The target is the mercuric transport protein periplasmic component from Betaproteobacteria.

Target sequence: MRNILMIAATNLWVSVALAGAPQTVTLDVKNMYCDLCPVTVRKSLEHVPGVAEAKVDFAQKTATVKFDPDRATAAVLVKATTDAGFPSAVHK

Starting binder sequence: SRRRRIVERQRERMIALLERYRDVVPSAPEAIRRLRGMEGQDSEDAIIRKTIIVMKAVDALVEKLGGPVAEEILREFNEIMSPLVPLAQ

Co-folded model of the target and the binder:
Amino acid sequence: MRNILMIAATNLWVSVALAGAPQTVTLDVKNMYCDLCPVTVRKSLEHVPGVAEAKVDFAQKTATVKFDPDRATAAVLVKATTDAGFPSAVHK
Amino acid sequence: SRRRRIVERQRERMIALLERYRDVVPSAPEAIRRLRGMEGQDSEDAIIRKTIIVMKAVDALVEKLGGPVAEEILREFNEIMSPLVPLAQ
Repeated sequence: MRNILMIAATNLWVSVALAGAPQTVTLDVKNMYCDLCPVTVRKSLEHVPGVAEAKVDFAQKTATVKFDPDRATAAVLVKATTDAGFPSAVHK
Repeated sequence: SRRRRIVERQRERMIALLERYRDVVPSAPEAIRRLRGMEGQDSEDAIIRKTIIVMKAVDALVEKLGGPVAEEILREFNEIMSPLVPLAQ
């Protein structure tokens, strides 16, 4: 009769990281003075991993970005527009 | 094609604008070189890449020059960009 009970099962909980609630930031965007500029800004933001939506307001010179805060930050979004020739800052 | 002719014409106009100010900022000759290397590229992504290249050079020019000259550069830049809008949706 060999009942070797190996009870040393370490239950390693694989924590599925819950995606953080989506965040929205509005950027004040400089250099938006051409008709193609809003498209360029929008596409530059959309290419950032974790961005769900980017809306550009040409009249107000703003970009409103909905994003996953676990994948992107406001600083990364500002860098994305700046690298495309459109310096920006978080709107207060 | 009509698309390629429009895109190539605007690329040439970007280069011509930057050539007039080639010696004002170091980014102008670099942007000219990059735009010349994009001959025949007429995709939506290529249009966006050209816009980024020229925008960065134009921004440097505007910052350096200011005043009525900078206003003229921005006006001409917008005239160059406008025909590309329907091609870069």

All structures and binding effects described here are predicted by computation, and none is measured.

Is the binder substitution I48K predicted to enhance affinity, harm it or leave it alone? Harm it greatly. I48, in the binder's third helix, rests against target T40 and K43, and with lysine there the complex cannot be modelled reliably. A positive charge probably sits poorly beside K43. The starting binder remains the best design so far.

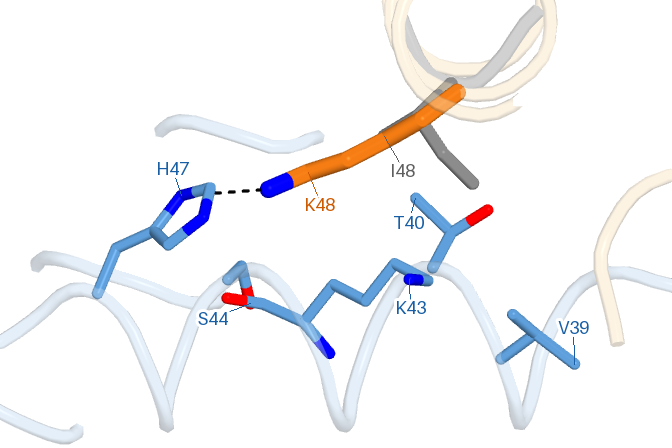
I48K near target T40, K43 and S44, with the old side chain gray, the new one orange and target residues blue. Only one of the repeated predictions is pictured each time, with dashes for its possible hydrogen bonds; the text counts only contacts that most of the models share.

Does predicted binding go up, go down or stay flat with I47Y and Q89P together? Down, steeply, so both are dropped. Binder I47 only grazes target L36, and Q89, at the binder's tail, only brushes target R42 and K43. The variant has no dependable placement, which such slight contacts do not explain.

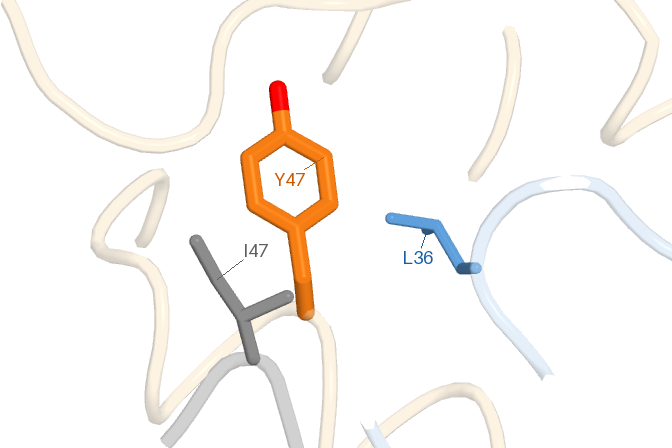
I47Y beside target L36.

Would V85L be worth keeping for binding? Not especially, as predicted binding hardly changes. In the binder's fourth helix, valine and leucine both lie against target D35 and L36, so the extra carbon finds no new partner. Valine stays.

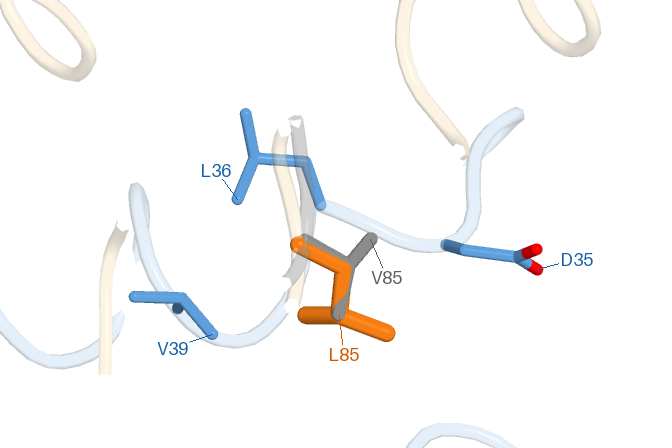
V85L with target D35, L36 and V39.

Were the binder to carry V85I, how would it fare against the best design so far? Worse, by prediction, so it is discarded. Isoleucine still meets target D35 and L36, but binder S82 loses its hydrogen bond to D35. Since leucine is tolerated, shape probably matters here more than size.

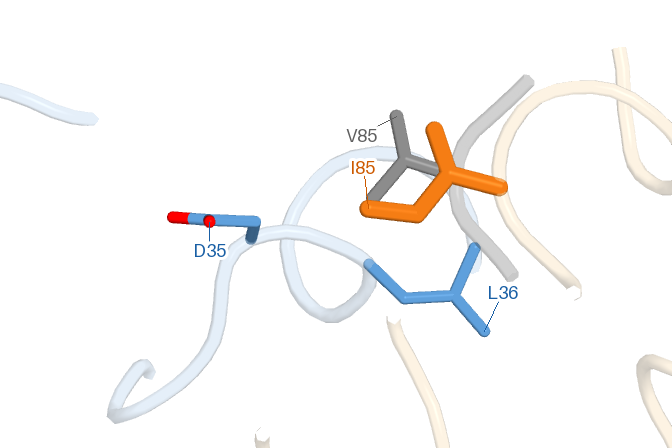
V85I with target D35 and L36.

Would ordering L74K give me a better binder? Yes, a far better one by prediction, and it becomes the best design so far. Leucine and lysine both touch target Y33 from the fourth helix, but lysine may also offer its positive charge to the aromatic ring. Elsewhere, the backbone of binder Q89 gains a hydrogen bond to target R42.

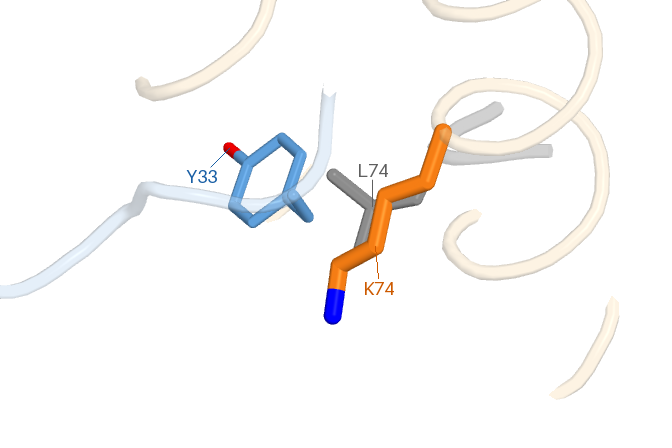
L74K beside target Y33.

Do E44R and I52Q together cost anything in binding? Yes, predicted binding falls, and neither is kept. Binder E44 forms a salt bridge with target K43, whereas arginine finds no lasting partner. Q52 retains isoleucine's contacts with target T40 and A84 and adds a hydrogen bond to S44. Binder K56 leaves A84, and the Q89 bond to R42 disappears. The lost charge pair is a plausible cause, though neither substitution is isolated.

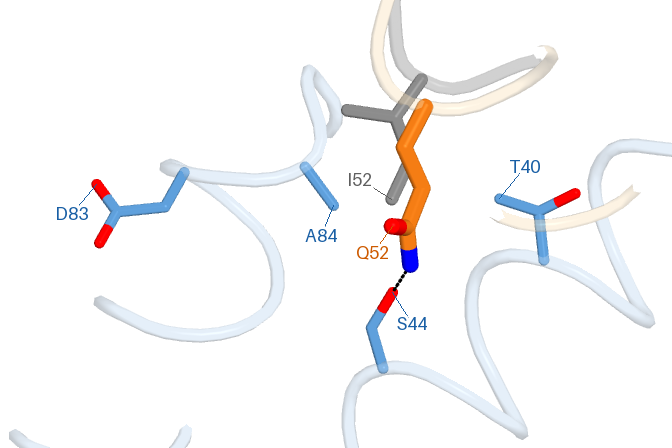
I52Q with target T40, S44, D83 and A84.

Is the predicted effect of K74I enhancing, neutral or detrimental? Strongly detrimental, so lysine stays. Isoleucine still touches target Y33, but the bond from binder Q89 to target R42 is lost. Both leucine and isoleucine trail lysine, suggesting that hydrophobic contact alone is not what this position rewards.

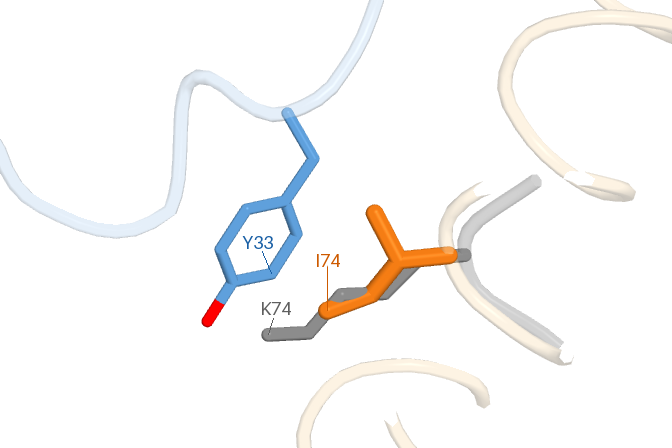
K74I beside target Y33.

Up, down or flat: where does E44D take predicted binding? Far down, and glutamate is retained. Binder E44 leans on target K43 and pairs with its charge, while the aspartate design yields no trustworthy complex. Aspartate has the same charge but is a carbon shorter, so reach may matter.

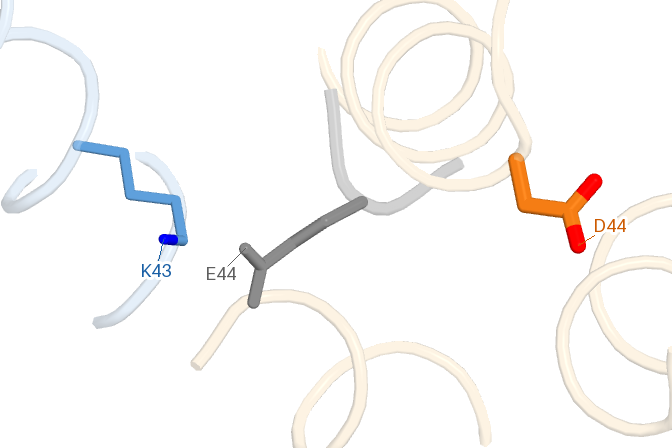
E44D laid onto the earlier design's pose, beside target K43.

If I52D were adopted, would it be worth keeping? No, predicted binding declines sharply. Binder I52 spans target T40 and A84, but aspartate reaches only A84. Binder T51 also loses T40, K56 loses A84, and Q89 loses its bond to R42. A short, charged side chain probably covers this patch poorly and is costly to bury.

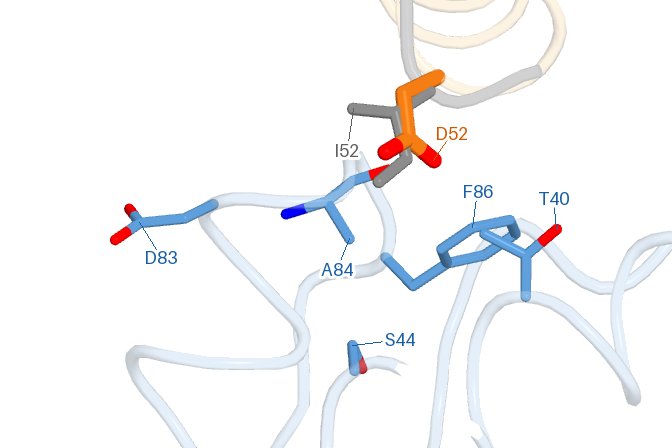
I52D among target T40, S44, D83, A84 and F86.

How would a binder carrying D59F compare with the best design so far? It is predicted to be far worse and is set aside. Binder D59, in the third helix, hydrogen bonds to target N31. Phenylalanine's bulky ring cannot make that bond, which may be why no reliable bound arrangement emerges.

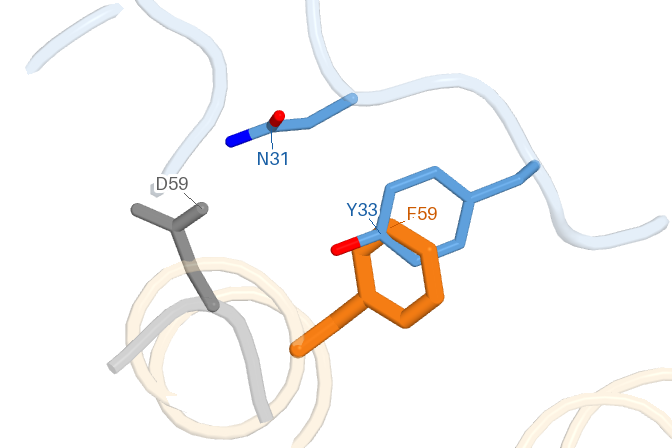
D59F laid onto the earlier design's pose, near target N31 and Y33.

Would I get a better binder by ordering T51I? No, the prediction is for a much worse one, so threonine stays. Binder T51 nestles against target L36 and T40, and the isoleucine design cannot be placed with certainty. This spot may need a polar group, or may not fit isoleucine's larger branched shape.

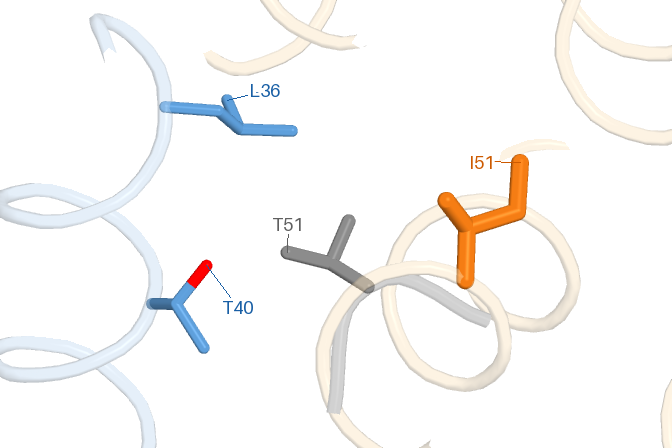
T51I laid onto the earlier design's pose, with target L36 and T40.

Does N78L cost us any binding? Yes, a great deal in the prediction, and it is dropped. Binder N78, in the fourth helix, touches target C34 and hydrogen bonds to the backbone of D35. The leucine design has no dependable binding mode, perhaps because it leaves that backbone without a polar partner.

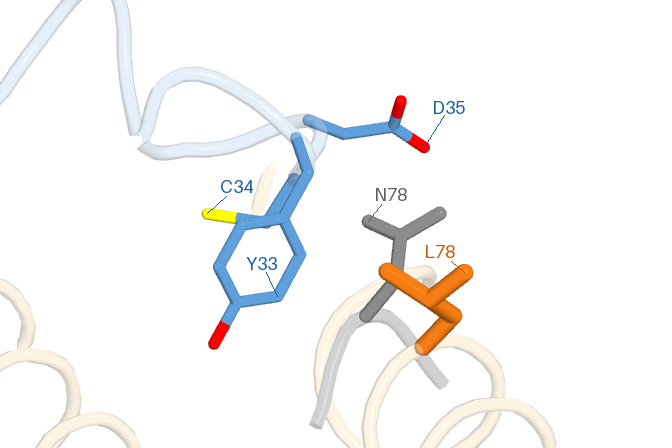
N78L with target Y33, C34 and D35.

Are T51H and F77L together enhancing, neutral or detrimental for predicted affinity? Enhancing, and both enter the best design so far. H51 keeps threonine's contact with target L36, reaches C37 and hydrogen bonds to T40. Binder F77 touches target Y33 and C34, while leucine holds only Y33. Binder M55 and K56 lose target G85 and A84, respectively. Histidine's new bond may help, but the credit belongs to the pair.

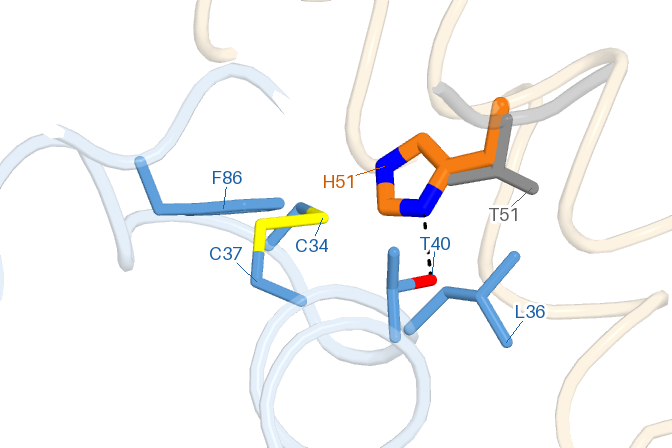
T51H with target C34, L36, C37, T40 and F86.

Do K56M and A88R together send predicted binding up, send it down or leave it flat? Down by a wide margin, so both are discarded. Methionine lies along target D83, A84 and G85 but gives up lysine's hydrogen bond to the D83 backbone. R88 settles against target V39, which alanine only skims. Binder V62 and E63 gain contacts, while I48 loses target K43 and V85 loses L36. The missing bond or a positive charge near K43 could be responsible.

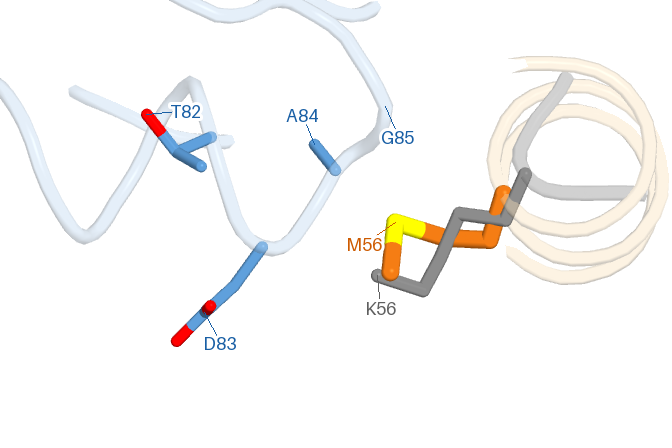
K56M with target T82, D83, A84 and G85.

Would I48V and N78R be worth adopting as a pair? Not particularly, since predicted binding is about the same. Valine preserves isoleucine's contacts with target T40 and K43. Arginine still touches target C34, adds Y33, and shifts asparagine's backbone hydrogen bond from D35 to Y33. Binder H51 and K56 gain contacts, but K56 and S82 lose hydrogen bonds, so the changes may offset each other.

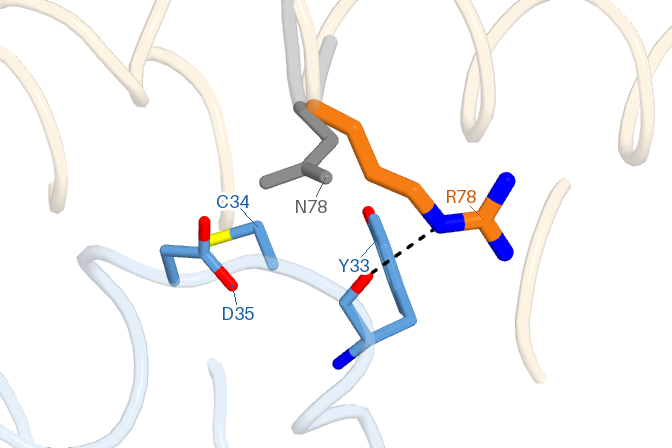
N78R with target Y33, C34 and D35.

Were the binder to carry M55Q, how would it fare? Better, by prediction, making it the best design so far. In the third helix, methionine touches target N31, Y33 and F86. Glutamine keeps F86, trades Y33 for G85 and hydrogen bonds to the N31 backbone. Binder H51 and K56 gain contacts, although L77 leaves Y33. An amide probably suits the exposed backbone of this target loop.

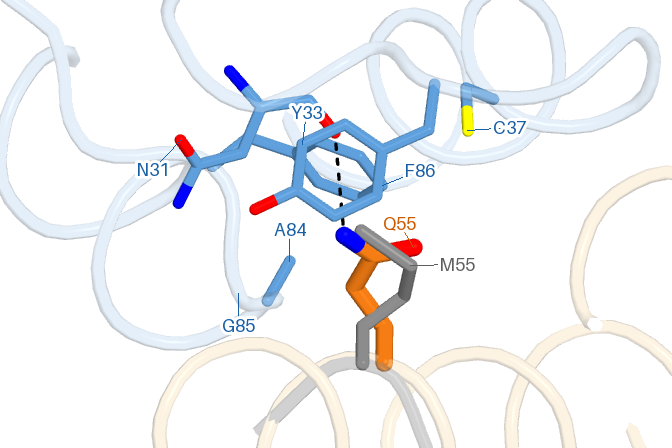
M55Q with target N31, Y33, G85 and F86.

Would ordering L84F give me a better binder than I have now? No, the prediction is for an equivalent one, so leucine stays. From the binder's fourth helix, either side chain rests on target L36, and the larger ring reaches nothing new.

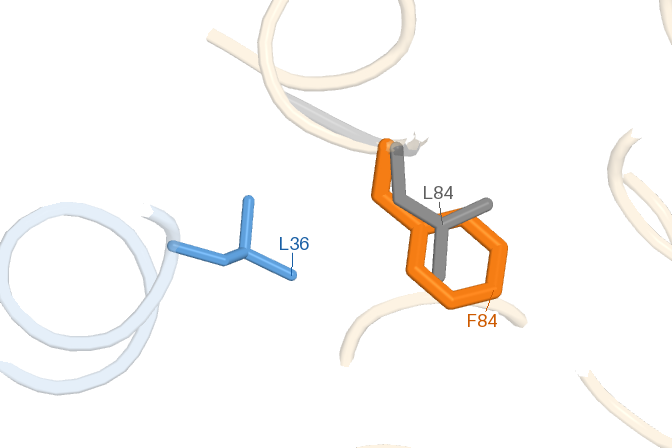
L84F beside target L36.

Does A88I cost anything in binding? No, predicted binding holds about level. Alanine in the binder's tail only skims target L36, V39 and K43, whereas isoleucine makes fuller contact with each. The added contact brings no evident benefit, and alanine is retained.

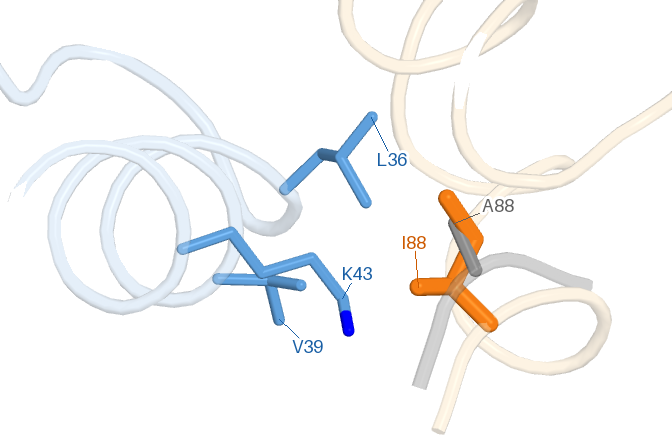
A88I with target L36, V39 and K43.

Is the predicted effect of D59N with P83A enhancing, neutral or detrimental? Neutral, and neither is carried forward. N59 keeps aspartate's hydrogen bond to target N31 and adds another to the G85 backbone. Binder position 83 has no lasting target contact with either residue. Binder K56 loses target A84 and L84 loses L36, perhaps cancelling any gain.

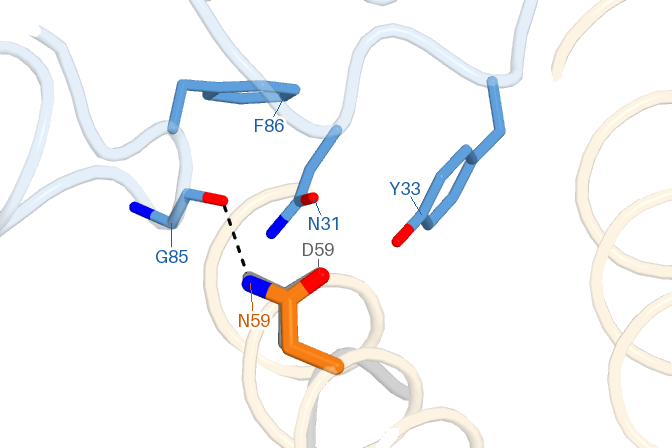
D59N with target N31, Y33, G85 and F86.

The best design overall carries T51H, M55Q, L74K and F77L, and is predicted to bind far better than the starting binder.

Final binder sequence: SRRRRIVERQRERMIALLERYRDVVPSAPEAIRRLRGMEGQDSEDAIIRKHIIVQKAVDALVEKLGGPVAEEIKRELNEIMSPLVPLAQ

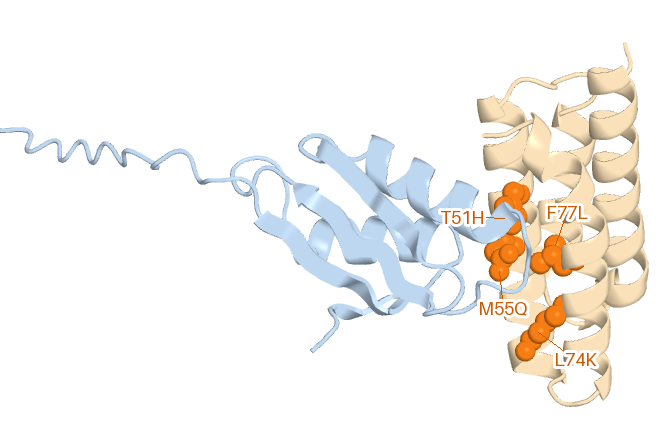
The final complex, with the target pale blue, the binder pale orange and side chains that differ from the start as orange spheres.

What does this target want from a binder? The predictions favor a nonpolar core across the third and fourth helices, with binder I48 and I52 over target T40, and M81, L84 and V85 around target L36. Around it they favor polar side chains: glutamate at binder position 44 for target K43, lysine at 74 for Y33, glutamine at 55 for the N31 backbone, and histidine at 51 for T40, tested only together with L77.

They also favor keeping the hydrogen bonds from binder K56 to target D83, D59 to N31, and N78 and S82 to D35. Asparagine at 59 and arginine at 78 are tolerated, each alongside another substitution.

The predictions argue against lysine at binder position 48, aspartate at 44 or 52, isoleucine at 51, 74 or 85, phenylalanine at 59 and leucine at 78. Extra hydrophobic bulk at 84 or 88 brings no predicted gain.